Antibody mutations at the surface of Shewanella GP46

The surface that this antibody Fv covered on its target, GP46 from Shewanella, was built mostly from helices and loops. It was rich in acidic side chains, with aromatic rings and small polar groups among them. Every structure and binding effect described here was predicted by computation, not measured.

Target sequence: MSQIQAATIERDEGYWTHPDLPEWDEGTPRAECEAWAADNGGEFVAIWFENDAPENLIERFYDDSDSDISDWSPVCEKAGSFLLSIHDTEDGPVALFFAPKDKDTDA

Starting Fv: VH: QVQLQESGPGLVKPSETLSLTCTVSGFLSDHLSFHWVRQAPGKGLEWLGVIHKYRRTTYNTPFTSRLTISVDTSKNQFSLKLSSVTAADTAVYYCARGRSRRIDHWGQGTLVTVSS VL: EIVLTQSPDFQSVTPKEKVTITCRASQSVENVLHWYQQKPDQSPKLLIKHATASLSGIPSRFSGSGSGTDFTLTINSLEAEDAATYYCQQGFDTPYTFGQGTKLEIK

Predicted structure:
């Protein structure tokens, strides 16, 4: 059994999903997603488009209905982290990162 | 500047259907949510429901059997229908626009009186 | 349903005083708590987003603080034009809800 690892990112209009990520949707319980991350030895980090992206891009997305978010470059600064997805939600686009936990877990 | 304007009858008889339309001066973006909120005279704000981005609707629990919110993108309008009204439904009705779970623009409001 | 309880319901205030209004949520709403101002005979206006974030065009005397369940709106050096009713609103989960309102009047 292999743990999830970083993959080549090829964004389409700025969206991308890691090929080994489970097929989750809006109805998937948060606890299920968190359990998956723990089984892979880490945790999710979420970075929200409206909190992170340049203001002019946010305005284009919402006010002009321009779905292309390629100019958004979210970054997670936790050691060993890598992107899992950039996808749209009812709350706007979100970037999800996987962040590995240290061997001596701080639970 | 985005502007929202409510329109519809100001007087509705008990047991009938209250019907309001909101005209949005800008484009009805698929990435925004559109809300109805009401305020009874002298009372606080009551959220009625929303058309989420991608046109899914959610209604406040007391209204699920009586409320319909719909959209007409060709007219840049969204609408409220509230059936079986009583005097308790007398209020100022606001249409509103939202981003990411907050309301950022409000219409002027229109008073609807439910009376015989 | 998430209940928001504001305090006080009403306050008579003197210009130039510092005013605080609290909002307590029945469960955590994280930072998805917004403040609105409604002047007499007007529509509500967004004042503070995401508990603490200021908005262009809103006087700097308005500030927000808190997270989770306990939130505060502060008006530093009240002005006469601030006579209004103030509402908190949570967007954490549907149905979205408002606090009952806090009415400020000038002495």
């Amino acid at each position: 059994m292999s743990q999830i690892q970083a993959a080549t990112i090829e964004r389409d209009e700025g969206y991308w999903t890691h090929p080994d990520l489970p097929e989750w949707d809006e109805g998937t319980p948060r606890a299920e997603c968190e359990a998956w991350a723990a089984d892979n030895g880490g945790e999710f980090v979420a970075i929200w488009f409206e909190n992170d992206a340049p203001e002019n891009l946010i305005e284009r997305f919402y006010d002009d209905s321009d779905s292309d978010i390629s100019d958004w470059s979210p970054v997670c600064e936790k050691a060993g982290s890598f992107l899992l997805s950039i996808h749209d939600t009812e709350d706007g686009p979100v970037a999800l990162f996987f962040a590995p936990k240290d061997k001596d877990t701080d639970a | 500047q985005v502007q929202l304007q409510e329109s519809g009858p100001g007087l509705v008889k008990p047991s009938e259907t209250l019907s309001l339309t909101c005209t949005v001066s800008g484009f009805l973006s698929d990435h925004l949510s559109f809300h109805w909120v009401r305020q009874a005279p002298g009372k606080g704000l009551e959220w009625l429901g929303v058309i989420h981005k991608y046109r899914r609707t959610t209604y406040n629990t007391p209204f699920t059997s009586r409320l319909t919110i719909s959209v007409d993108t060709s007219k840049n309008q969204f609408s409220l229908k509230l059936s079986s009204v009583t005097a308790a439904d007398t209020a100022v009705y606001y249409c509103a626009r939202g981003r990411s779970r907050r309301i950022d623009h409000w219409g002027q409001g229109t008073l609807v009186t439910v009376s015989s | 349903e998430i209940v928001l309880t504001q305090s006080p319901d009403f306050q008579s205030v003197t210009p130039k005083e510092k005013v605080t209004i609290t909002c307590r949520a029945s469960q955590s709403v994280e930072n998805v708590l917004h403040w609105y101002q409604q002047k007499p005979d007007q529509s509500p206006k967004l004042l503070i987003k995401h508990a603490t974030a200021s908005l262009s065009g809103i006087p700097s005397r308005f500030s927000g603080s808190g997270s989770g369940t306990d939130f505060t709106l502060t008006i530093n050096s009240l002005e006469a034009e601030d006579a209004a009713t103030y509402y908190c609103q949570q967007g954490f989960d549907t149905p979205y809800t408002f606090g009952q309102g806090t009415k400020l009047e000038i002495k």

HC and LC mark the antibody's heavy and light chains, each numbered sequentially rather than by an antibody scheme. Each mutant was made from and compared with the template, the best design up to that point.

1. HC p.Arg97Asn replaced a CDR-H3 arginine that formed a salt bridge with target Asp63. The mutant scored below the template. It could not be placed reliably on GP46, perhaps because a short, neutral asparagine offered neither arginine's reach nor its charge.

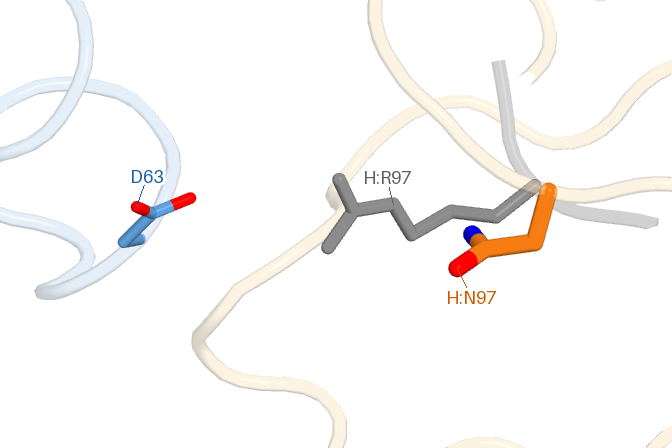
HC p.Arg97Asn beside target Asp63, with the old side chain gray, the new one orange and the target blue. Here and below, any dashes link polar atoms that lie close in one sampled model; the text counts only contacts that most of the models share.

2. In CDR-H1, HC p.His31Ser removed a ring that lay against target Phe61, Tyr62 and Ser65 and hydrogen-bonded to Ser67. The change was predicted to be harmful, and no dependable complex emerged. Serine can form hydrogen bonds but was probably too small to fill the space.

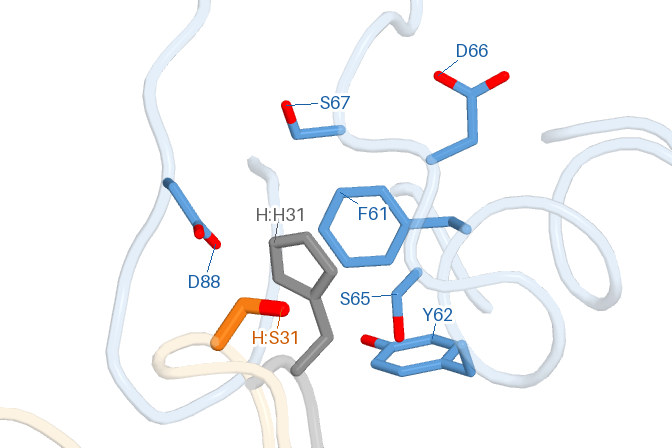
HC p.His31Ser among target Phe61, Tyr62, Ser65 and Ser67.

3. HC p.Arg56Val altered a CDR-H2 residue that both rested on target Glu90 and paired with its charge. This was predicted to be damaging. The binding geometry was uncertain, but valine's inability to form a salt bridge was a plausible cause.

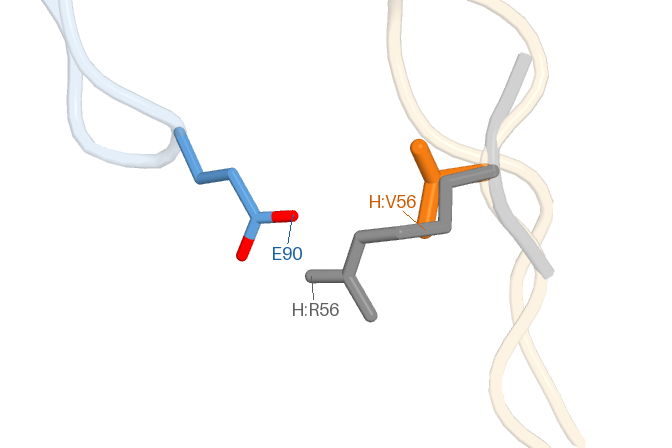
HC p.Arg56Val near target Glu90, overlaid on the template's pose.

4. HC p.His31Thr, p.Lys53Asn and p.Ser100Lys came together. The histidine touched target Phe61, Tyr62, Ser65 and Ser67; the lysine engaged target Asp88, Glu90 and the Thr89 backbone; the serine hydrogen-bonded to target Glu50, Tyr62 and the Asp91 backbone. The combination scored below the template. Its placement was unresolved, and no single mutation could be blamed.

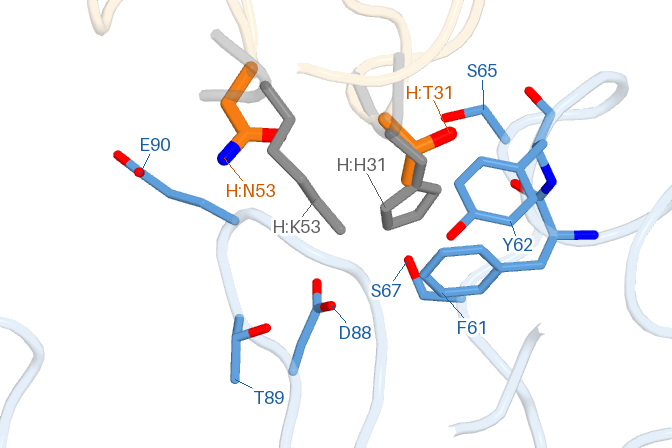
HC p.His31Thr and p.Lys53Asn near target Tyr62, Ser67, Asp88 and Glu90, overlaid on the template's pose.

5. HC p.Asp30Gly removed a CDR-H1 side chain that only grazed target Ser65. The mutation was predicted to be harmful and left the Fv's position in doubt. So faint a contact did not explain this, though glycine may have loosened the loop.

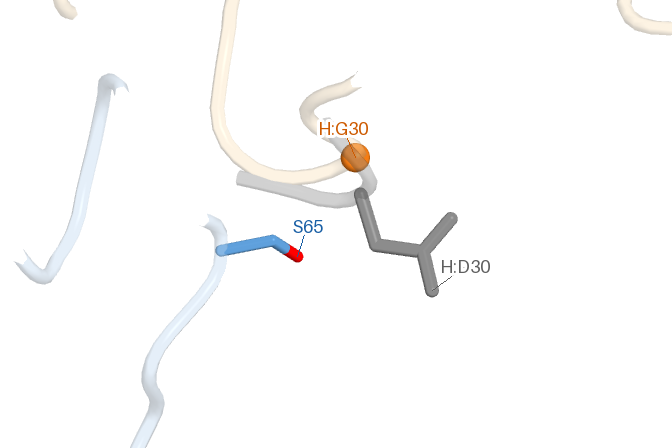
HC p.Asp30Gly beside target Ser65.

6. HC p.Leu32Tyr, p.His52Ser and p.Ser100Gly changed residues that contacted, respectively, target Tyr62, target Glu90, and target Glu50, Tyr62 and Asp91. The set was predicted to be tolerated, scoring about level with the template, which was kept. HC Tyr32 and Ser52 preserved the old packing, while HC Gly100 merely brushed the target. Target Asp63 gained a hydrogen bond from HC Tyr32 but lost its salt bridge to HC Arg97, and LC Lys49 paired with target Glu55. Gains and losses may have cancelled.

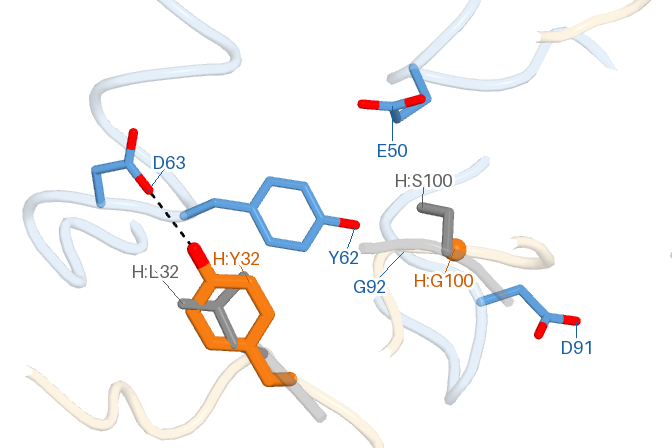
HC p.Ser100Gly and p.Leu32Tyr with target Glu50, Tyr62, Asp63 and Asp91.

7. HC p.His31Leu put a hydrocarbon side chain where histidine met target Phe61, Tyr62, Ser65 and Ser67. It scored below the template and gave no trustworthy arrangement of the complex. Leucine offered bulk, but presumably could not stand in for a flat, hydrogen-bonding ring.

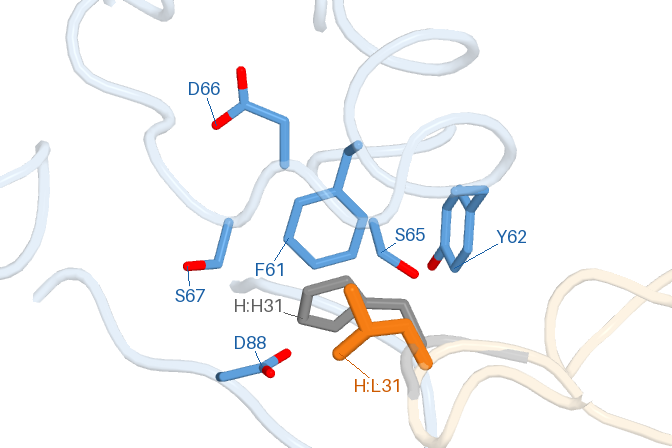
HC p.His31Leu among target Phe61, Tyr62, Ser65 and Ser67.

8. HC p.His31Ile, p.Leu32Val and p.Arg102Thr replaced that same histidine, the leucine against target Tyr62, and an arginine salt-bridged to target Glu50. Together they were predicted to be damaging. With no reliable model of the interface, their separate effects remained unknown.

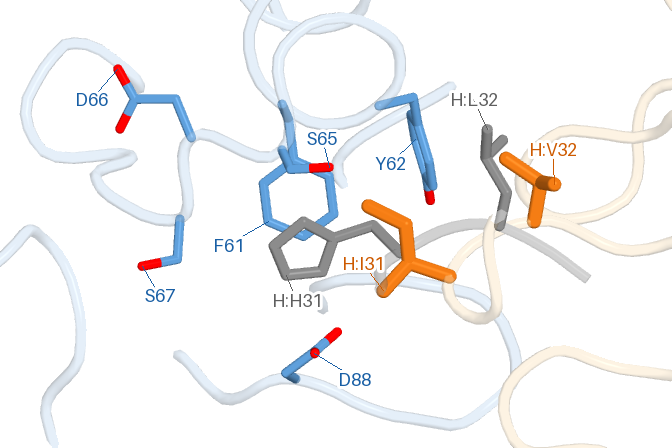
HC p.His31Ile and p.Leu32Val near target Phe61, Tyr62 and Ser67.

9. HC p.Arg102Leu, made alone, exchanged the CDR-H3 arginine paired with target Glu50 for a hydrophobic residue. The mutant scored far above the template and took its place. HC Leu102 and Ser100 now packed against target Glu50, and HC Arg99 switched its salt bridge from target Asp63 to Glu50. HC Tyr54 also met target Glu90. Leucine may have relieved crowding among the loop's arginines while a neighbour took over the charge pairing.

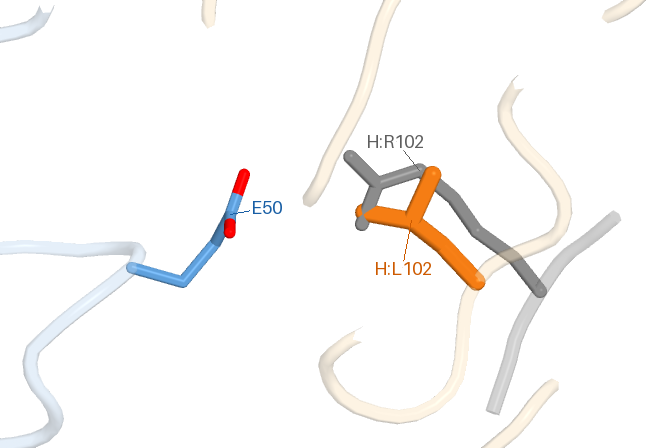
HC p.Arg102Leu beside target Glu50.

10. LC p.Lys49Arg changed a framework lysine that leaned on target Glu50 and formed salt bridges with it and Glu55. The swap was predicted to be harmless but brought no clear gain, so it was not retained. Arginine kept only the Glu55 bridge, and HC Leu102 lost its packing. A new hydrogen bond from LC Asn31 to target Asn51 may have helped compensate.

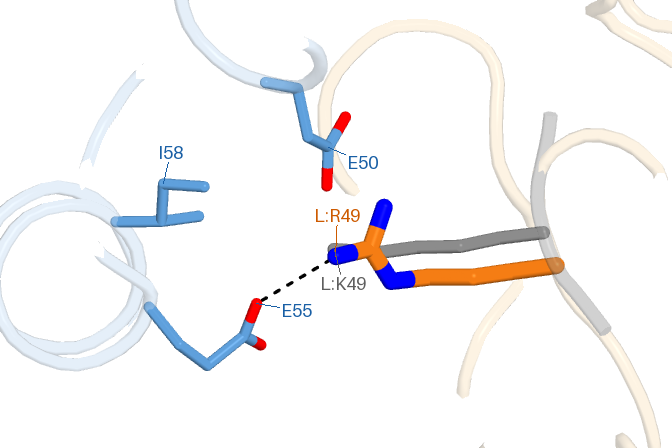
LC p.Lys49Arg with target Glu50, Glu55 and Ile58.

11. HC p.His31Val replaced the histidine still touching target Phe61, Tyr62, Ser65 and Ser67. It was predicted to be severely damaging. Valine stayed against the aromatic rings but lost both serines, suggesting that this site needed histidine's reach and polarity as well as packing.

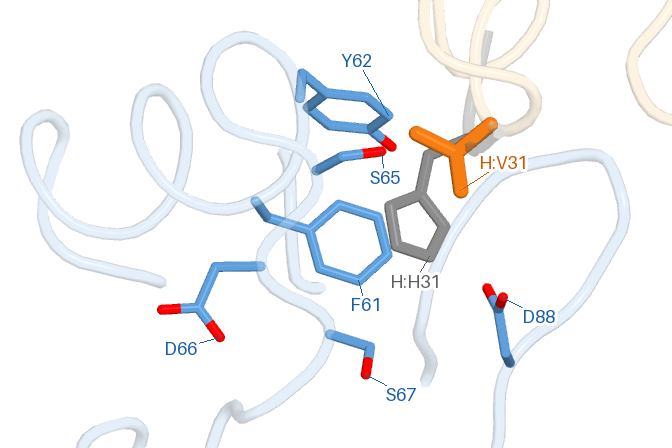
HC p.His31Val among target Phe61, Tyr62, Ser65 and Ser67.

12. HC p.Phe27Asn, p.Asp30Ser and p.Ser100Gly were combined. The phenylalanine rested on target Ser65, the aspartate skimmed it, and the serine hydrogen-bonded to target Glu50, Tyr62 and Asp91. The mutant was predicted to be advantageous and became the template. HC Asn27 made no lasting contact and HC Ser30 remained marginal, while the HC Gly100 backbone hydrogen-bonded to target Tyr62. Nearby, HC Arg99 reached target Ile58, and LC Asn31 bonded to target Asn51. Glycine may have let CDR-H3 settle differently, but the credit belonged to the whole set.

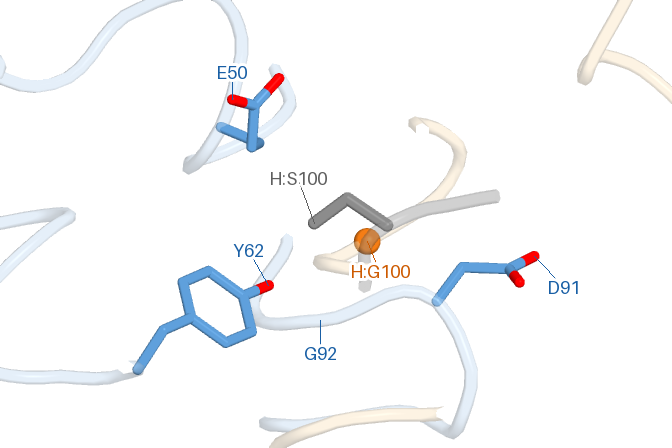
HC p.Ser100Gly with target Glu50, Tyr62, Asp91 and Gly92.

13. HC p.Arg99Pro removed an arginine that lay along target Glu50, Ile58 and Tyr62 and formed salt bridges with Glu50 and Glu55. This scored below the template. Proline retained only the Tyr62 packing, and the HC Gly100 hydrogen bond disappeared, as did the bridge from LC Lys49 to target Glu50. Lost charge and a constrained backbone probably both contributed.

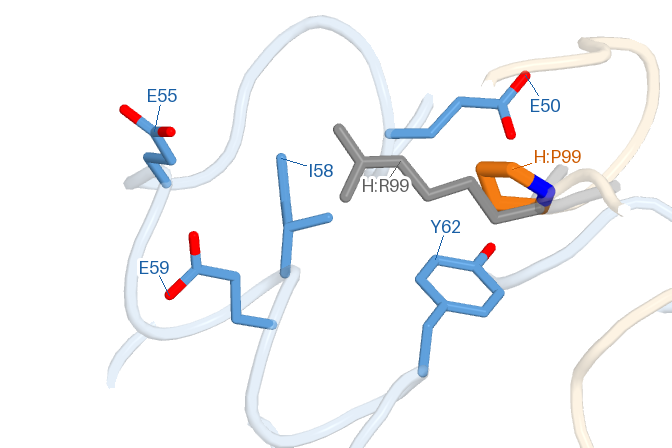
HC p.Arg99Pro with target Glu50, Glu55, Ile58 and Tyr62.

14. LC p.Ala53Gln lengthened a CDR-L2 residue that had no consistent contact with GP46. The mutation was predicted to be helpful and was carried forward. Glutamine hydrogen-bonded to both the backbone and side chain of target Asn51, although LC His50 stopped packing against target Glu50. The longer side chain apparently brought an amide to partners that alanine could not engage.

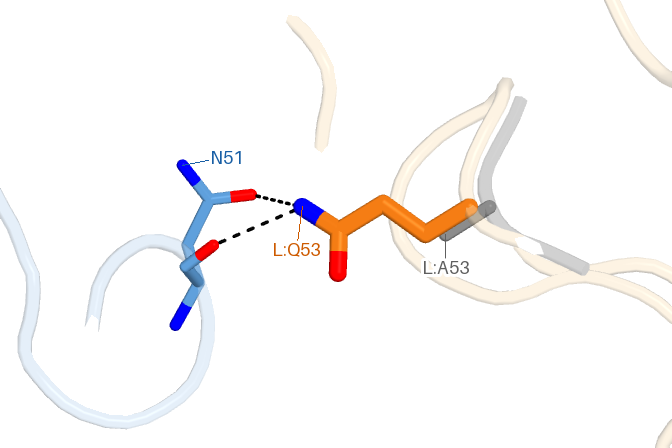
LC p.Ala53Gln beside target Asn51.

15. HC p.Arg101Ser shortened a CDR-H3 side chain that, in this template, rested against target Trp48 and Asp91. It was predicted to be harmful. Serine scarcely reached Asp91, and a new hydrogen bond to that residue from LC Tyr96 seemingly could not repay the lost packing.

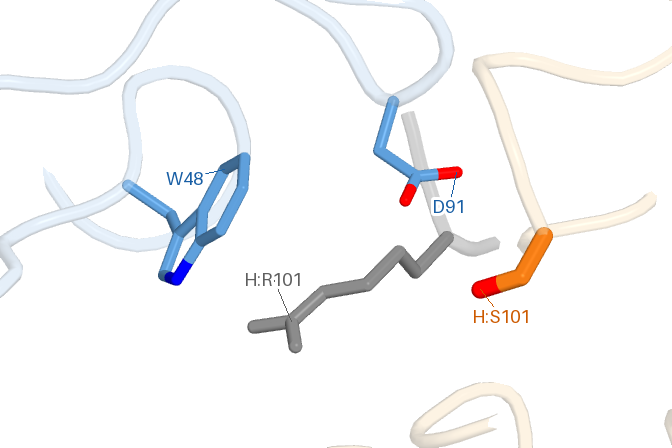
HC p.Arg101Ser with target Trp48 and Asp91.

16. HC p.Arg99His accompanied LC p.Lys49Tyr and LC p.His50Tyr. The arginine and lysine each paired with target Glu50 and Glu55, while LC His50 hydrogen-bonded to target Glu50 and touched Asn51. The mutant scored far below the template, and no credible binding mode emerged. Stripping positive charge from beside the glutamates was a likely cause, though the mutations were not tested separately.

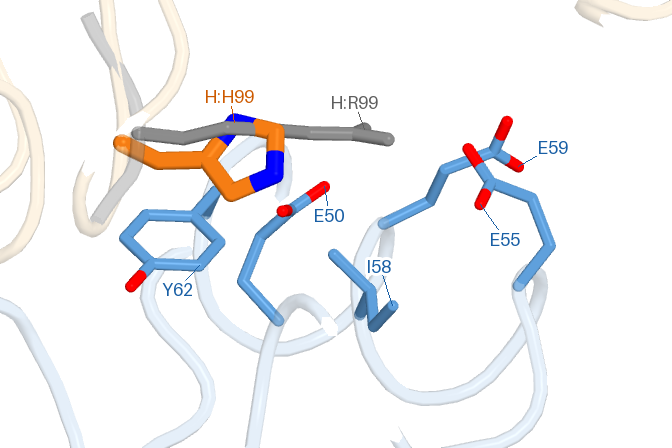
HC p.Arg99His near target Glu50, Glu55, Ile58 and Tyr62, overlaid on the template's pose.

The best design overall was mutant 14, carrying HC p.Phe27Asn, p.Asp30Ser, p.Ser100Gly and p.Arg102Leu with LC p.Ala53Gln. It scored far above the starting Fv, and its interface was predicted with confidence.

Final Fv: VH: QVQLQESGPGLVKPSETLSLTCTVSGNLSSHLSFHWVRQAPGKGLEWLGVIHKYRRTTYNTPFTSRLTISVDTSKNQFSLKLSSVTAADTAVYYCARGRGRLIDHWGQGTLVTVSS VL: EIVLTQSPDFQSVTPKEKVTITCRASQSVENVLHWYQQKPDQSPKLLIKHATQSLSGIPSRFSGSGSGTDFTLTINSLEAEDAATYYCQQGFDTPYTFGQGTKLEIK

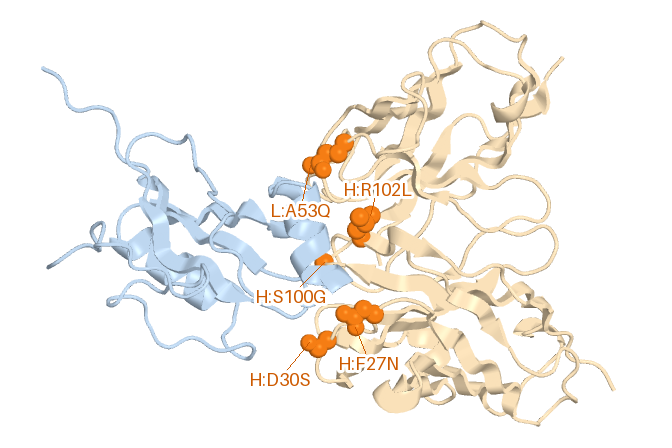
The final complex, with GP46 pale blue, the Fv pale orange and side chains that differ from the start as orange spheres.

The predictions favored well-placed positive charge against GP46's acidic side chains: HC Arg99 and LC Lys49 at target Glu50 and Glu55, HC Arg97 at target Asp63, and HC Lys53 and Arg56 at target Asp88 and Glu90. More charge was not always better, since leucine was strongly preferred to arginine at HC position 102.

They also favored the polar ring of HC His31 beside target Phe61, Tyr62 and Ser67, the long side chain of HC Arg101 against target Trp48, and the amide of LC Gln53 at target Asn51. HC Gly100 suited the contact with target Tyr62, though it was tested only in combination. The changes to avoid, on these predictions, were small or aliphatic residues at HC position 31, glycine at HC position 30, and short, uncharged replacements for the arginines at HC positions 56, 97, 99 and 101.